User: What is the target?

Expert: It is the Ans operon repressor protein from Lysinibacillus, possibly just one domain of it.

User: Here are the sequences.

Target: MDILAQRLKKVRENIKKSKPEYTQSFVAKEIGVARTTYTAYENGTKMPPIDTLSNIAKLFDVSIDYLLGRTEKQNLTPQEEDADFQAFANNPELQKFYKELPYSKEEAVQRLRDIWEILKHEN

Starting binder: SDSEELSPEEKYLKRQRFLRALYRILRDTVNQLIKIAEEAGELEKAAQLREQLAKIKKYISLAMKAGKDEKKAKIAINKLANAIEKALEIVQ

This is the structural model for those sequences.
């Protein structure tokens, strides 16, 4: 099976979970190809040119190496994510904010206030 | 101080990681507020929040680009705090 085709479909479907507009038609439009051409990329019946592949990688926020099967990493490694998380080792609230999205307006407002207080204090 | 402190390179690296991680939190938080404002039909508030998010991104970038110049970094961080305060005023 074509690893590029599998990863194109997997990544688009994952994005679609939070952005329902990410259909094959939408992606084709954003990268400037016909919908049937993009569908052929996901089915493995056509290989995108390198410029098109680059545009897809940018749109999906993944590396070309990941799409081509040269790595299992879409973005940051677990070590890189852990290093950014550990930047907040002395602040459990920022650690929580880093791992969790706010669910309500009240929570989001409180997060902005907490961060504002930290910036005024640390500087 | 007399105790062993972080070298200038170590302080710089910790600041870069902190600012990068902080931007992720701020981006996600303000984007959620923008989404909430748009769903409530408050398009002017959403536009104002987008303006502050652009400033937040700008001032985090300037703080990171300050390099080892702590005075420049502090100025950028103060402007970042002001953009956050204005975002709070918009949503309250």
């Amino acid at each position: 099976m074509d690893i590029l085709a599998q990863r194109l479909k997997k990544v688009r479907e994952n994005i679609k979970k939070s952005k329902p507009e990410y259909t094959q038609s939408f992606v084709a439009k954003e990268i400037g190809v016909a919908r049937t051409t993009y569908t052929a990329y996901e089915n493995g019946t056509k290989m995108p040119p390198i410029d098109t592949l680059s545009n897809i990688a940018k749109l999906f926020d993944v590396s070309i190496d990941y799409l081509l099967g040269r790595t299992e990493k879409q973005n940051l490694t677990p070590q890189e994510e852990d290093a950014d998380f550990q930047a907040f080792a002395n602040n459990p609230e920022l650690q929580k904010f880093y791992k969790e999205l706010p669910y309500s307006k009240e929570e989001a407002v409180q997060r902005l206030r907490d961060i504002w207080e930290i910036l005024k204090h640390e500087n | 101080s007399d105790s062993e402190e972080l070298s200038p390179e170590e302080k710089y690296l910790k600041r870069q990681r902190f600012l990068r991680a902080l931007y992720r939190i701020l981006r996600d938080t303000v984007n959620q507020l923008i989404k909430i404002a748009e769903e409530a039909g408050e398009l002017e508030k959403a536009a104002q929040l987008r303006e502050q998010l652009a400033k937040i991104k700008k001032y985090i970038s300037l703080a990171m680009k300050a390099g080892k110049d702590e005075k420049k970094a502090k100025i950028a961080i103060n402007k970042l705090a002001n953009a956050i305060e204005k975002a709070l005023e918009i949503v309250q």

Where does the binder sit?

Expert: Its first and third helices lie against the target's C-terminal helices and a connecting loop. This site is largely hydrophobic, including F88, Y98, L112 and I115, with charged residues around it. Every structure and outcome here is computed by a predictive model, and none is measured. The baseline is the best design so far, initially the starting binder.

User: Round 1 is F18L+A81E+E85Q+L88D. In that order, the old residues touch target F88, L119, W116 and the V109/L112/R113 patch. What happens?

Expert: Predicted binding is much weaker, with no reliable pose. Placing carboxylates against hydrophobic surface at binder positions 81 and 88 is probably costly.

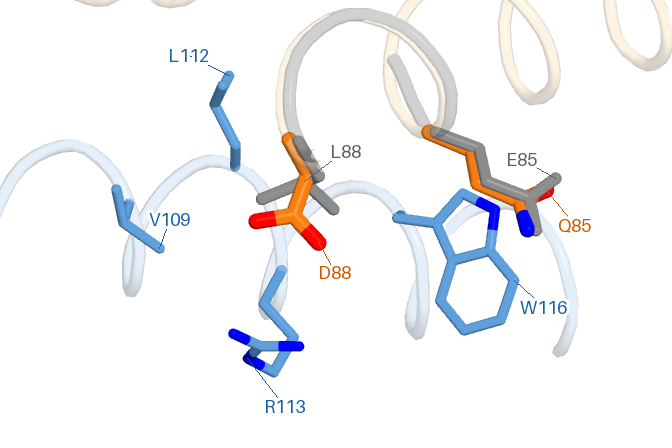
L88D and E85Q near target V109, L112, R113 and W116, with old side chains gray, new ones orange and target residues blue. Only one of the repeated predictions is pictured each time, with dashes for its possible hydrogen bonds; the text goes by what most predictions agree on, which may be fewer bonds.

User: Round 2 is R17Y+F18N+L22T+I25L in the first helix. R17 grazes target D84, F18 meets target F88, L22 meets target I115, and I25 sits against the target's aromatics.

Expert: A large predicted loss follows, and the binder's placement is uncertain. Asparagine and threonine likely cover the hydrophobic surface poorly.

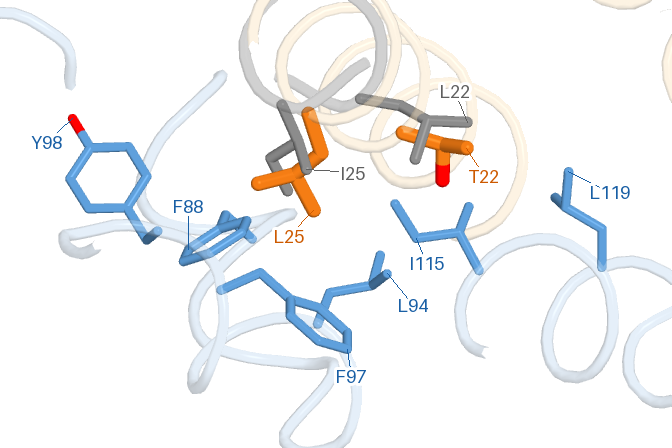
I25L and L22T near target F88, F97, Y98 and I115.

User: Round 3 tries A21E+I77M. A21 nestles against target D84, F88 and Y98, while I77 brushes target L119.

Expert: It comes out behind in the prediction. Of those three partners, E21 keeps only target F88, and binder R24 and I25 lose contacts with target Y98. Glutamate may be too big and too acidic beside target D84.

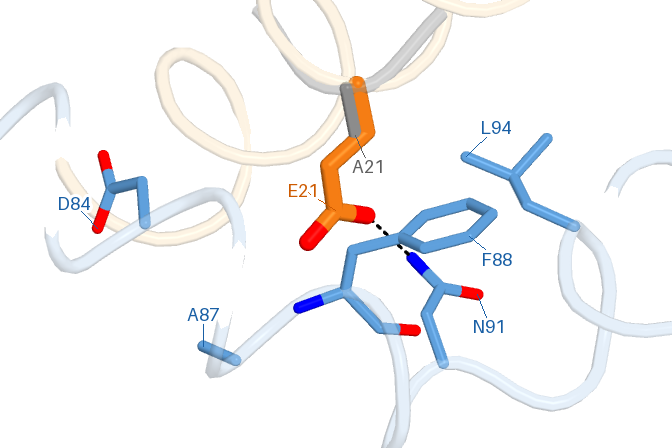
A21E near target D84 and F88.

User: What about R24K+D28S+V30A+Q92G in round 4? R24 forms a salt bridge with target E81 and a hydrogen bond with target Y98. D28 touches target L101, and V30 and Q92 make only glancing contact.

Expert: The modelled interface deteriorates. K24 keeps the salt bridge but loses target Y98, and the other three touch little or nothing. Charge alone may not replace arginine's reach and hydrogen bonding.

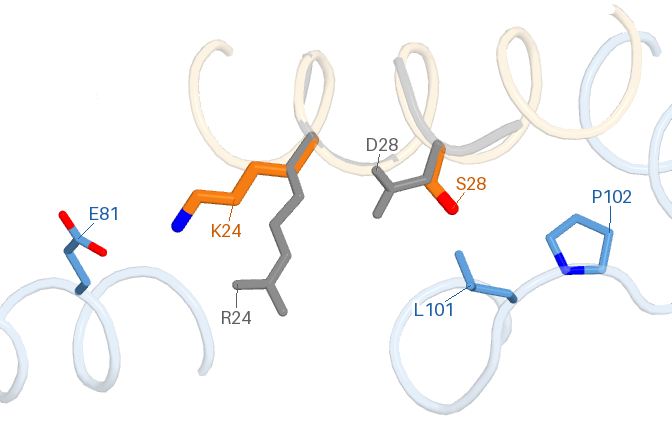
R24K and D28S near target E81, L101 and P102.

User: Round 5 pairs A21E with Q32K. A21 is the alanine beside target D84, and Q32 rests on target P102.

Expert: Predicted binding is weaker, without a trustworthy pose. Two losses now share A21E, which casts suspicion on it, though it never appears alone.

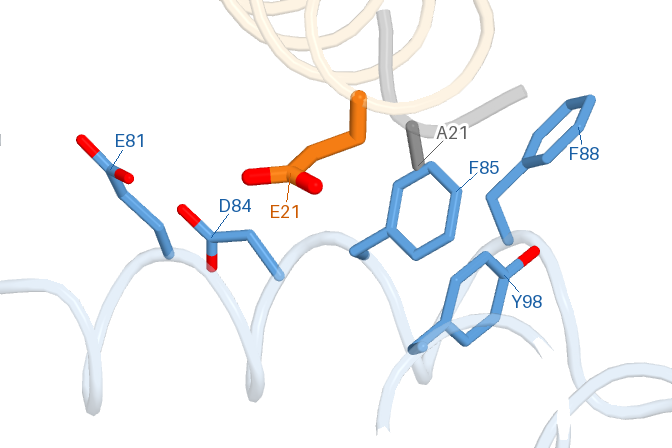
A21E near target D84, F88 and Y98.

User: Round 6 is F18M+L80A+A81P+E85Y. F18 contacts target F88, L80 and A81 contact target L119, and E85 contacts target W116.

Expert: The set is predicted to be harmful. M18, P81 and Y85 keep those partners, and P81 adds a backbone hydrogen bond to target W116, but A80 loses contact. That lost packing, or proline straining the third helix, could be responsible.

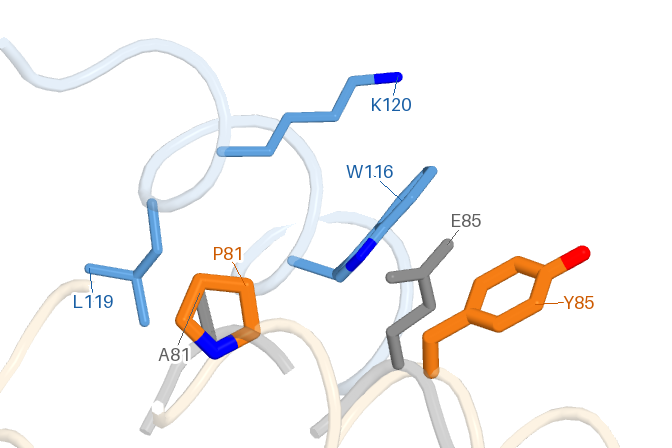
A81P and E85Y near target W116 and L119.

User: Round 7 brings R24E+L33A+L80R+A81F. R24 holds target E81 and Y98, L33 lies on target K105, A108 and L112, and L80 and A81 share target L119.

Expert: It falls far behind in the prediction, with no dependable pose. Charge reversal beside target E81, lost leucine packing and crowding at target L119 are all plausible causes.

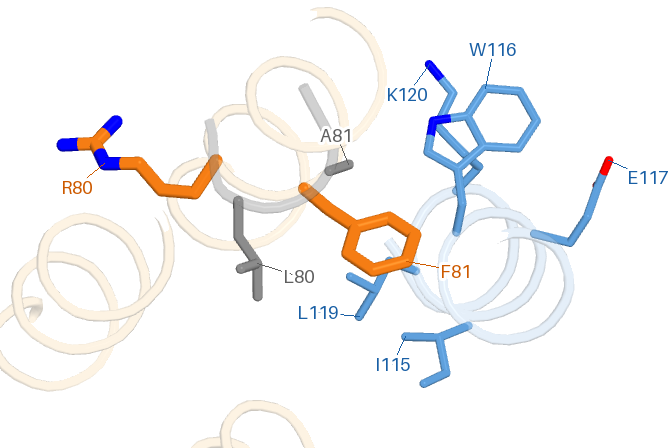
A81F and L80R near target I115, W116 and L119.

User: In round 8, V30W+I77S replaces residues that only skim target L112 and L119, respectively.

Expert: The result is a predicted loss, and the pose is unresolved. Such faint original contacts do not explain it, although tryptophan may simply not fit.

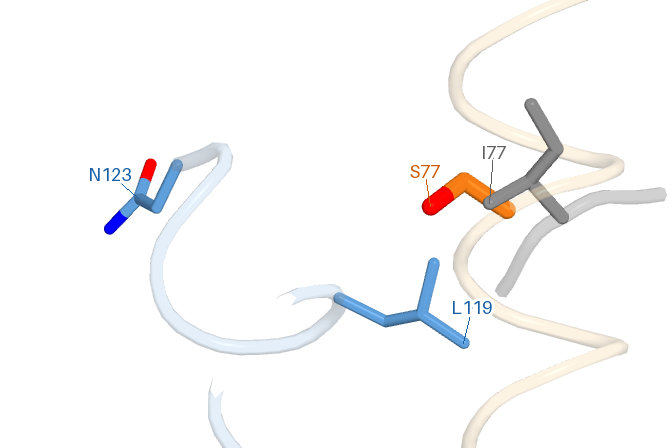
I77S near target L119 and N123.

User: Round 9 is L26F+V30M+I77D+L88A. L26 leans on target I115, V30 and I77 are marginal, and L88 covers target V109, L112 and R113.

Expert: Predicted binding is far weaker, and no convincing pose emerges. Alanine at binder position 88 would leave that patch underpacked, one of several possible causes.

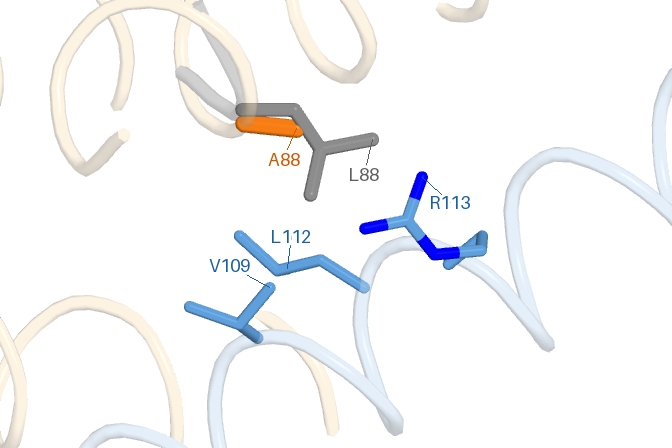
L88A near target V109, L112 and R113.

User: And R24L+T29W, in round 10? R24 bonds to target E81 and Y98, and T29 fits against target A108 and L112.

Expert: The modelled interface deteriorates sharply, leaving the pose in doubt. Leucine cannot make arginine's polar bonds, and tryptophan probably overfills threonine's space.

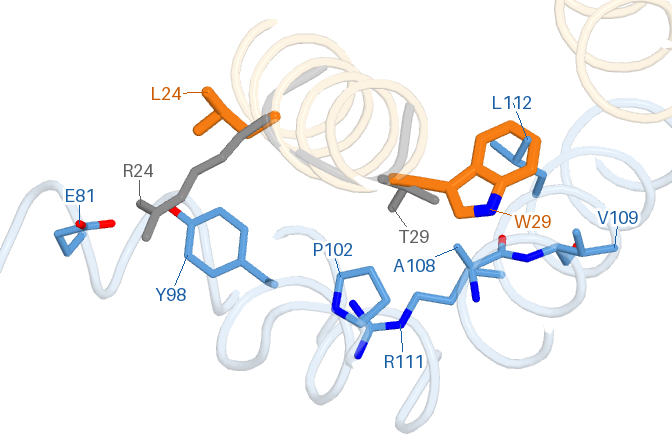
T29W and R24L near target E81, Y98, A108 and L112.

User: Round 11 combines I25V+L26F+D28E+K74F. I25 contacts target F88, F97 and Y98, L26 target I115, and D28 target L101, while K74 grazes target N123.

Expert: This is predicted to be very harmful, with no credible pose. Shrinking one central side chain while enlarging its neighbor may spoil the fit.

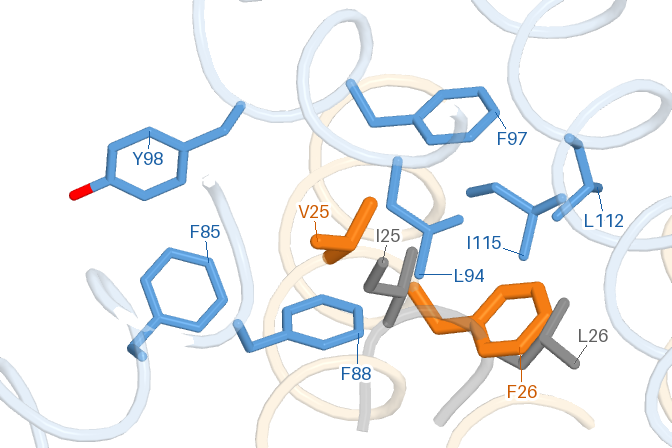
I25V and L26F near target F88, F97, Y98 and I115.

User: Round 12 is S3D+I36Y. S3, in a loop, has no lasting target contact, and I36 touches target K105.

Expert: It comes out ahead in the prediction and becomes the baseline. Y36 spans target S104 and K105, though binder L33 and V91 lose contacts with that lysine. D3 stays clear of the target, so the ring's wider coverage is the likelier explanation.

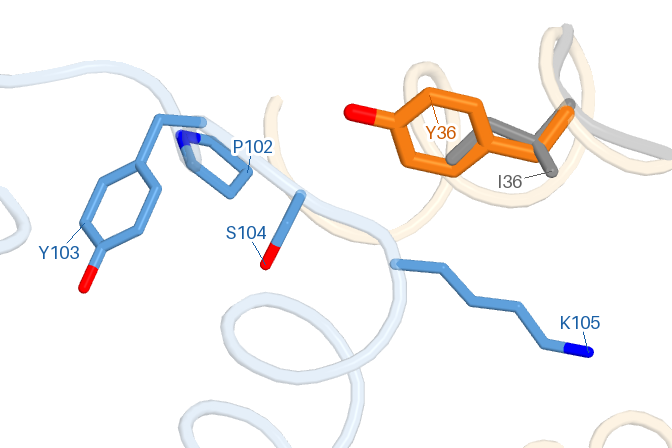
I36Y near target S104 and K105.

User: Round 13 applies R24T+L26Y. R24 still engages target E81 and Y98, and L26 target I115.

Expert: Predicted binding is much weaker, and the pose shifts. T24 now meets target F88 and Y26 meets target L112, while the third helix loses some packing. Losing arginine's bonds while adding a bulky ring may displace the binder.

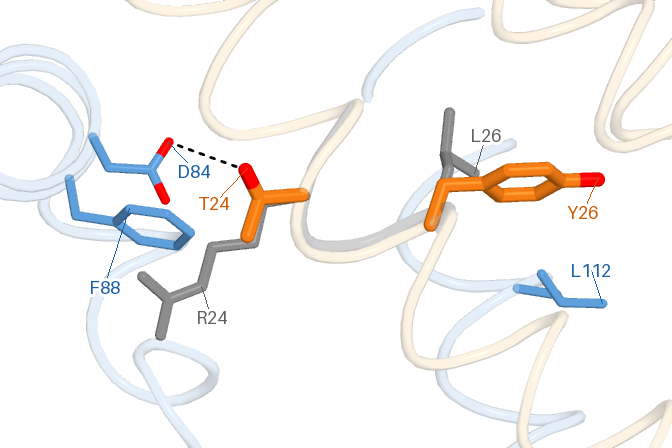
R24T and L26Y near target D84, F88 and L112.

User: Round 14 makes K74Q+L88I in the third helix. K74 now rests on target N123, and L88 on target V109, L112 and R113.

Expert: This is a predicted gain, and both substitutions join the baseline. Q74 keeps target N123, I88 keeps target L112 and R113, and binder Y36 gains a hydrogen bond to the backbone of target S104. Unlike aspartate or alanine, isoleucine preserves hydrophobic bulk, but the contacts do not show which substitution helps.

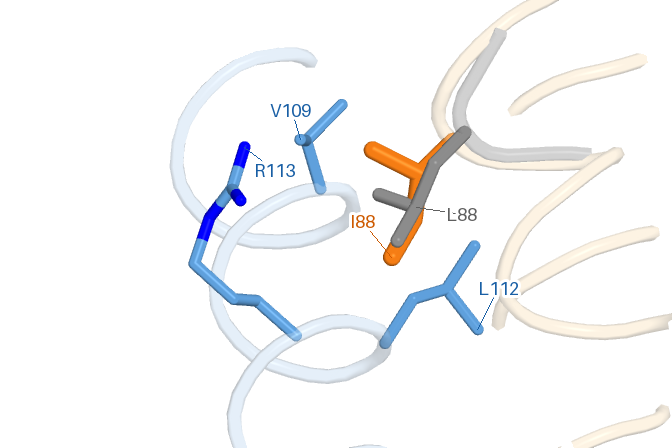
L88I near target V109, L112 and R113.

User: Round 15 is R27K+L33M. R27 hydrogen-bonds to the backbone of target R70, and L33 touches target K105, A108 and L112.

Expert: The pair is predicted to be harmless but no improvement, so the baseline stays. K27 loses contact, while M33 keeps target A108 and L112. The R70 bond seems dispensable, and methionine apparently fills leucine's role.

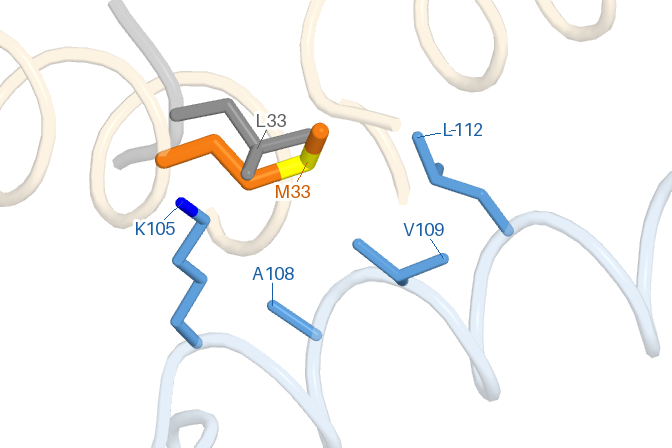
L33M near target K105, A108 and L112.

User: Round 16 tries L22I+I25V+D28E+Y36F. L22 contacts target I115 and L119, I25 the target's aromatics and L94, and D28 target L101. Y36 has its hydrogen bond to target S104.

Expert: The modelled interface deteriorates. I22 trades target L119 for L94, V25 loses target L94 and Y98 while gaining I115, and E28 scarcely reaches target L101. F36 still packs but cannot make the hydrogen bond. Small changes in shape may add up to a poorer central fit.

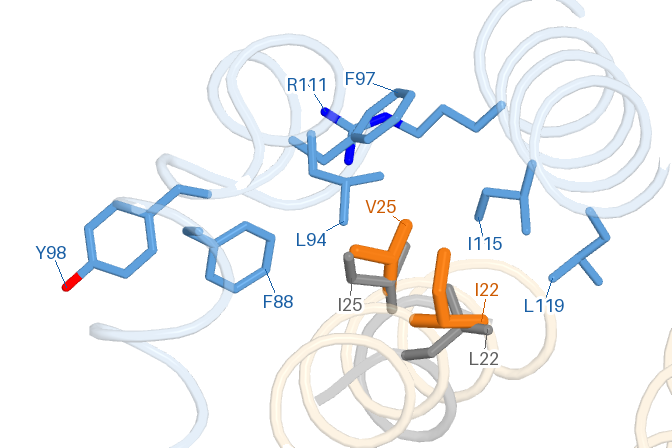
I25V and L22I near target F88, L94, Y98 and I115.

User: Round 17 is Y12V+R17H+D28R+Q32F. Y12 makes no regular target contact, while the others touch target A83, L101 and P102, respectively.

Expert: Predicted binding is stronger, and all four are carried forward. F32 spreads over target P102, Y103, S104 and A108, H17 adds a hydrogen bond to target D84, and R28 keeps target L101. V12 makes no contact, and binder Y36 loses its hydrogen bond. The new ring's broad packing is a plausible cause, though no substitution is isolated.

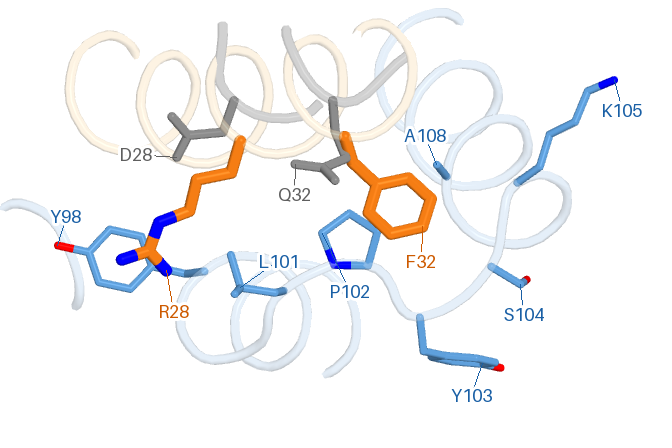
Q32F and D28R near target L101, P102, Y103, S104 and A108.

User: Which design is best overall?

Expert: The round 17 design, carrying S3D+Y12V+R17H+D28R+Q32F+I36Y+K74Q+L88I. It is far ahead of the start in the prediction, with a confidently modelled interface.

Final binder: SDDEELSPEEKVLKRQHFLRALYRILRRTVNFLIKYAEEAGELEKAAQLREQLAKIKKYISLAMKAGKDEKKAQIAINKLANAIEKAIEIVQ

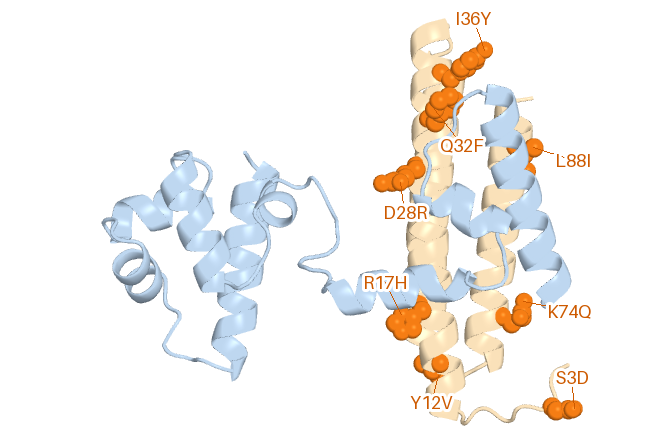
The whole final complex, with the target pale blue, the binder pale orange and side chains that differ from the start as orange spheres.

User: So what does this target want from a binder?

Expert: The predictions favor a close-fitting hydrophobic center, with binder F18, L22, I25 and L26 against the target surface running from F88 and Y98 to I115. They favor small residues at binder positions 21 and 29, and arginine at 24 to engage target Y98. In the third helix, binder L80, A81, I84 and I88 supply aliphatic packing on target L112 and L119.

The predicted gains come around that center: aromatic rings at binder positions 32 and 36 over the target's P102 to K105 stretch, and hydrogen-bonding side chains at 17 and 74 facing target D84 and N123.

The predictions disfavor acids at binder positions 21, 81 and 88, large rings at 26 and 29, trimming the hydrophobic side chains, and replacing R24. Since substitutions always come in groups, each single-position preference remains an inference.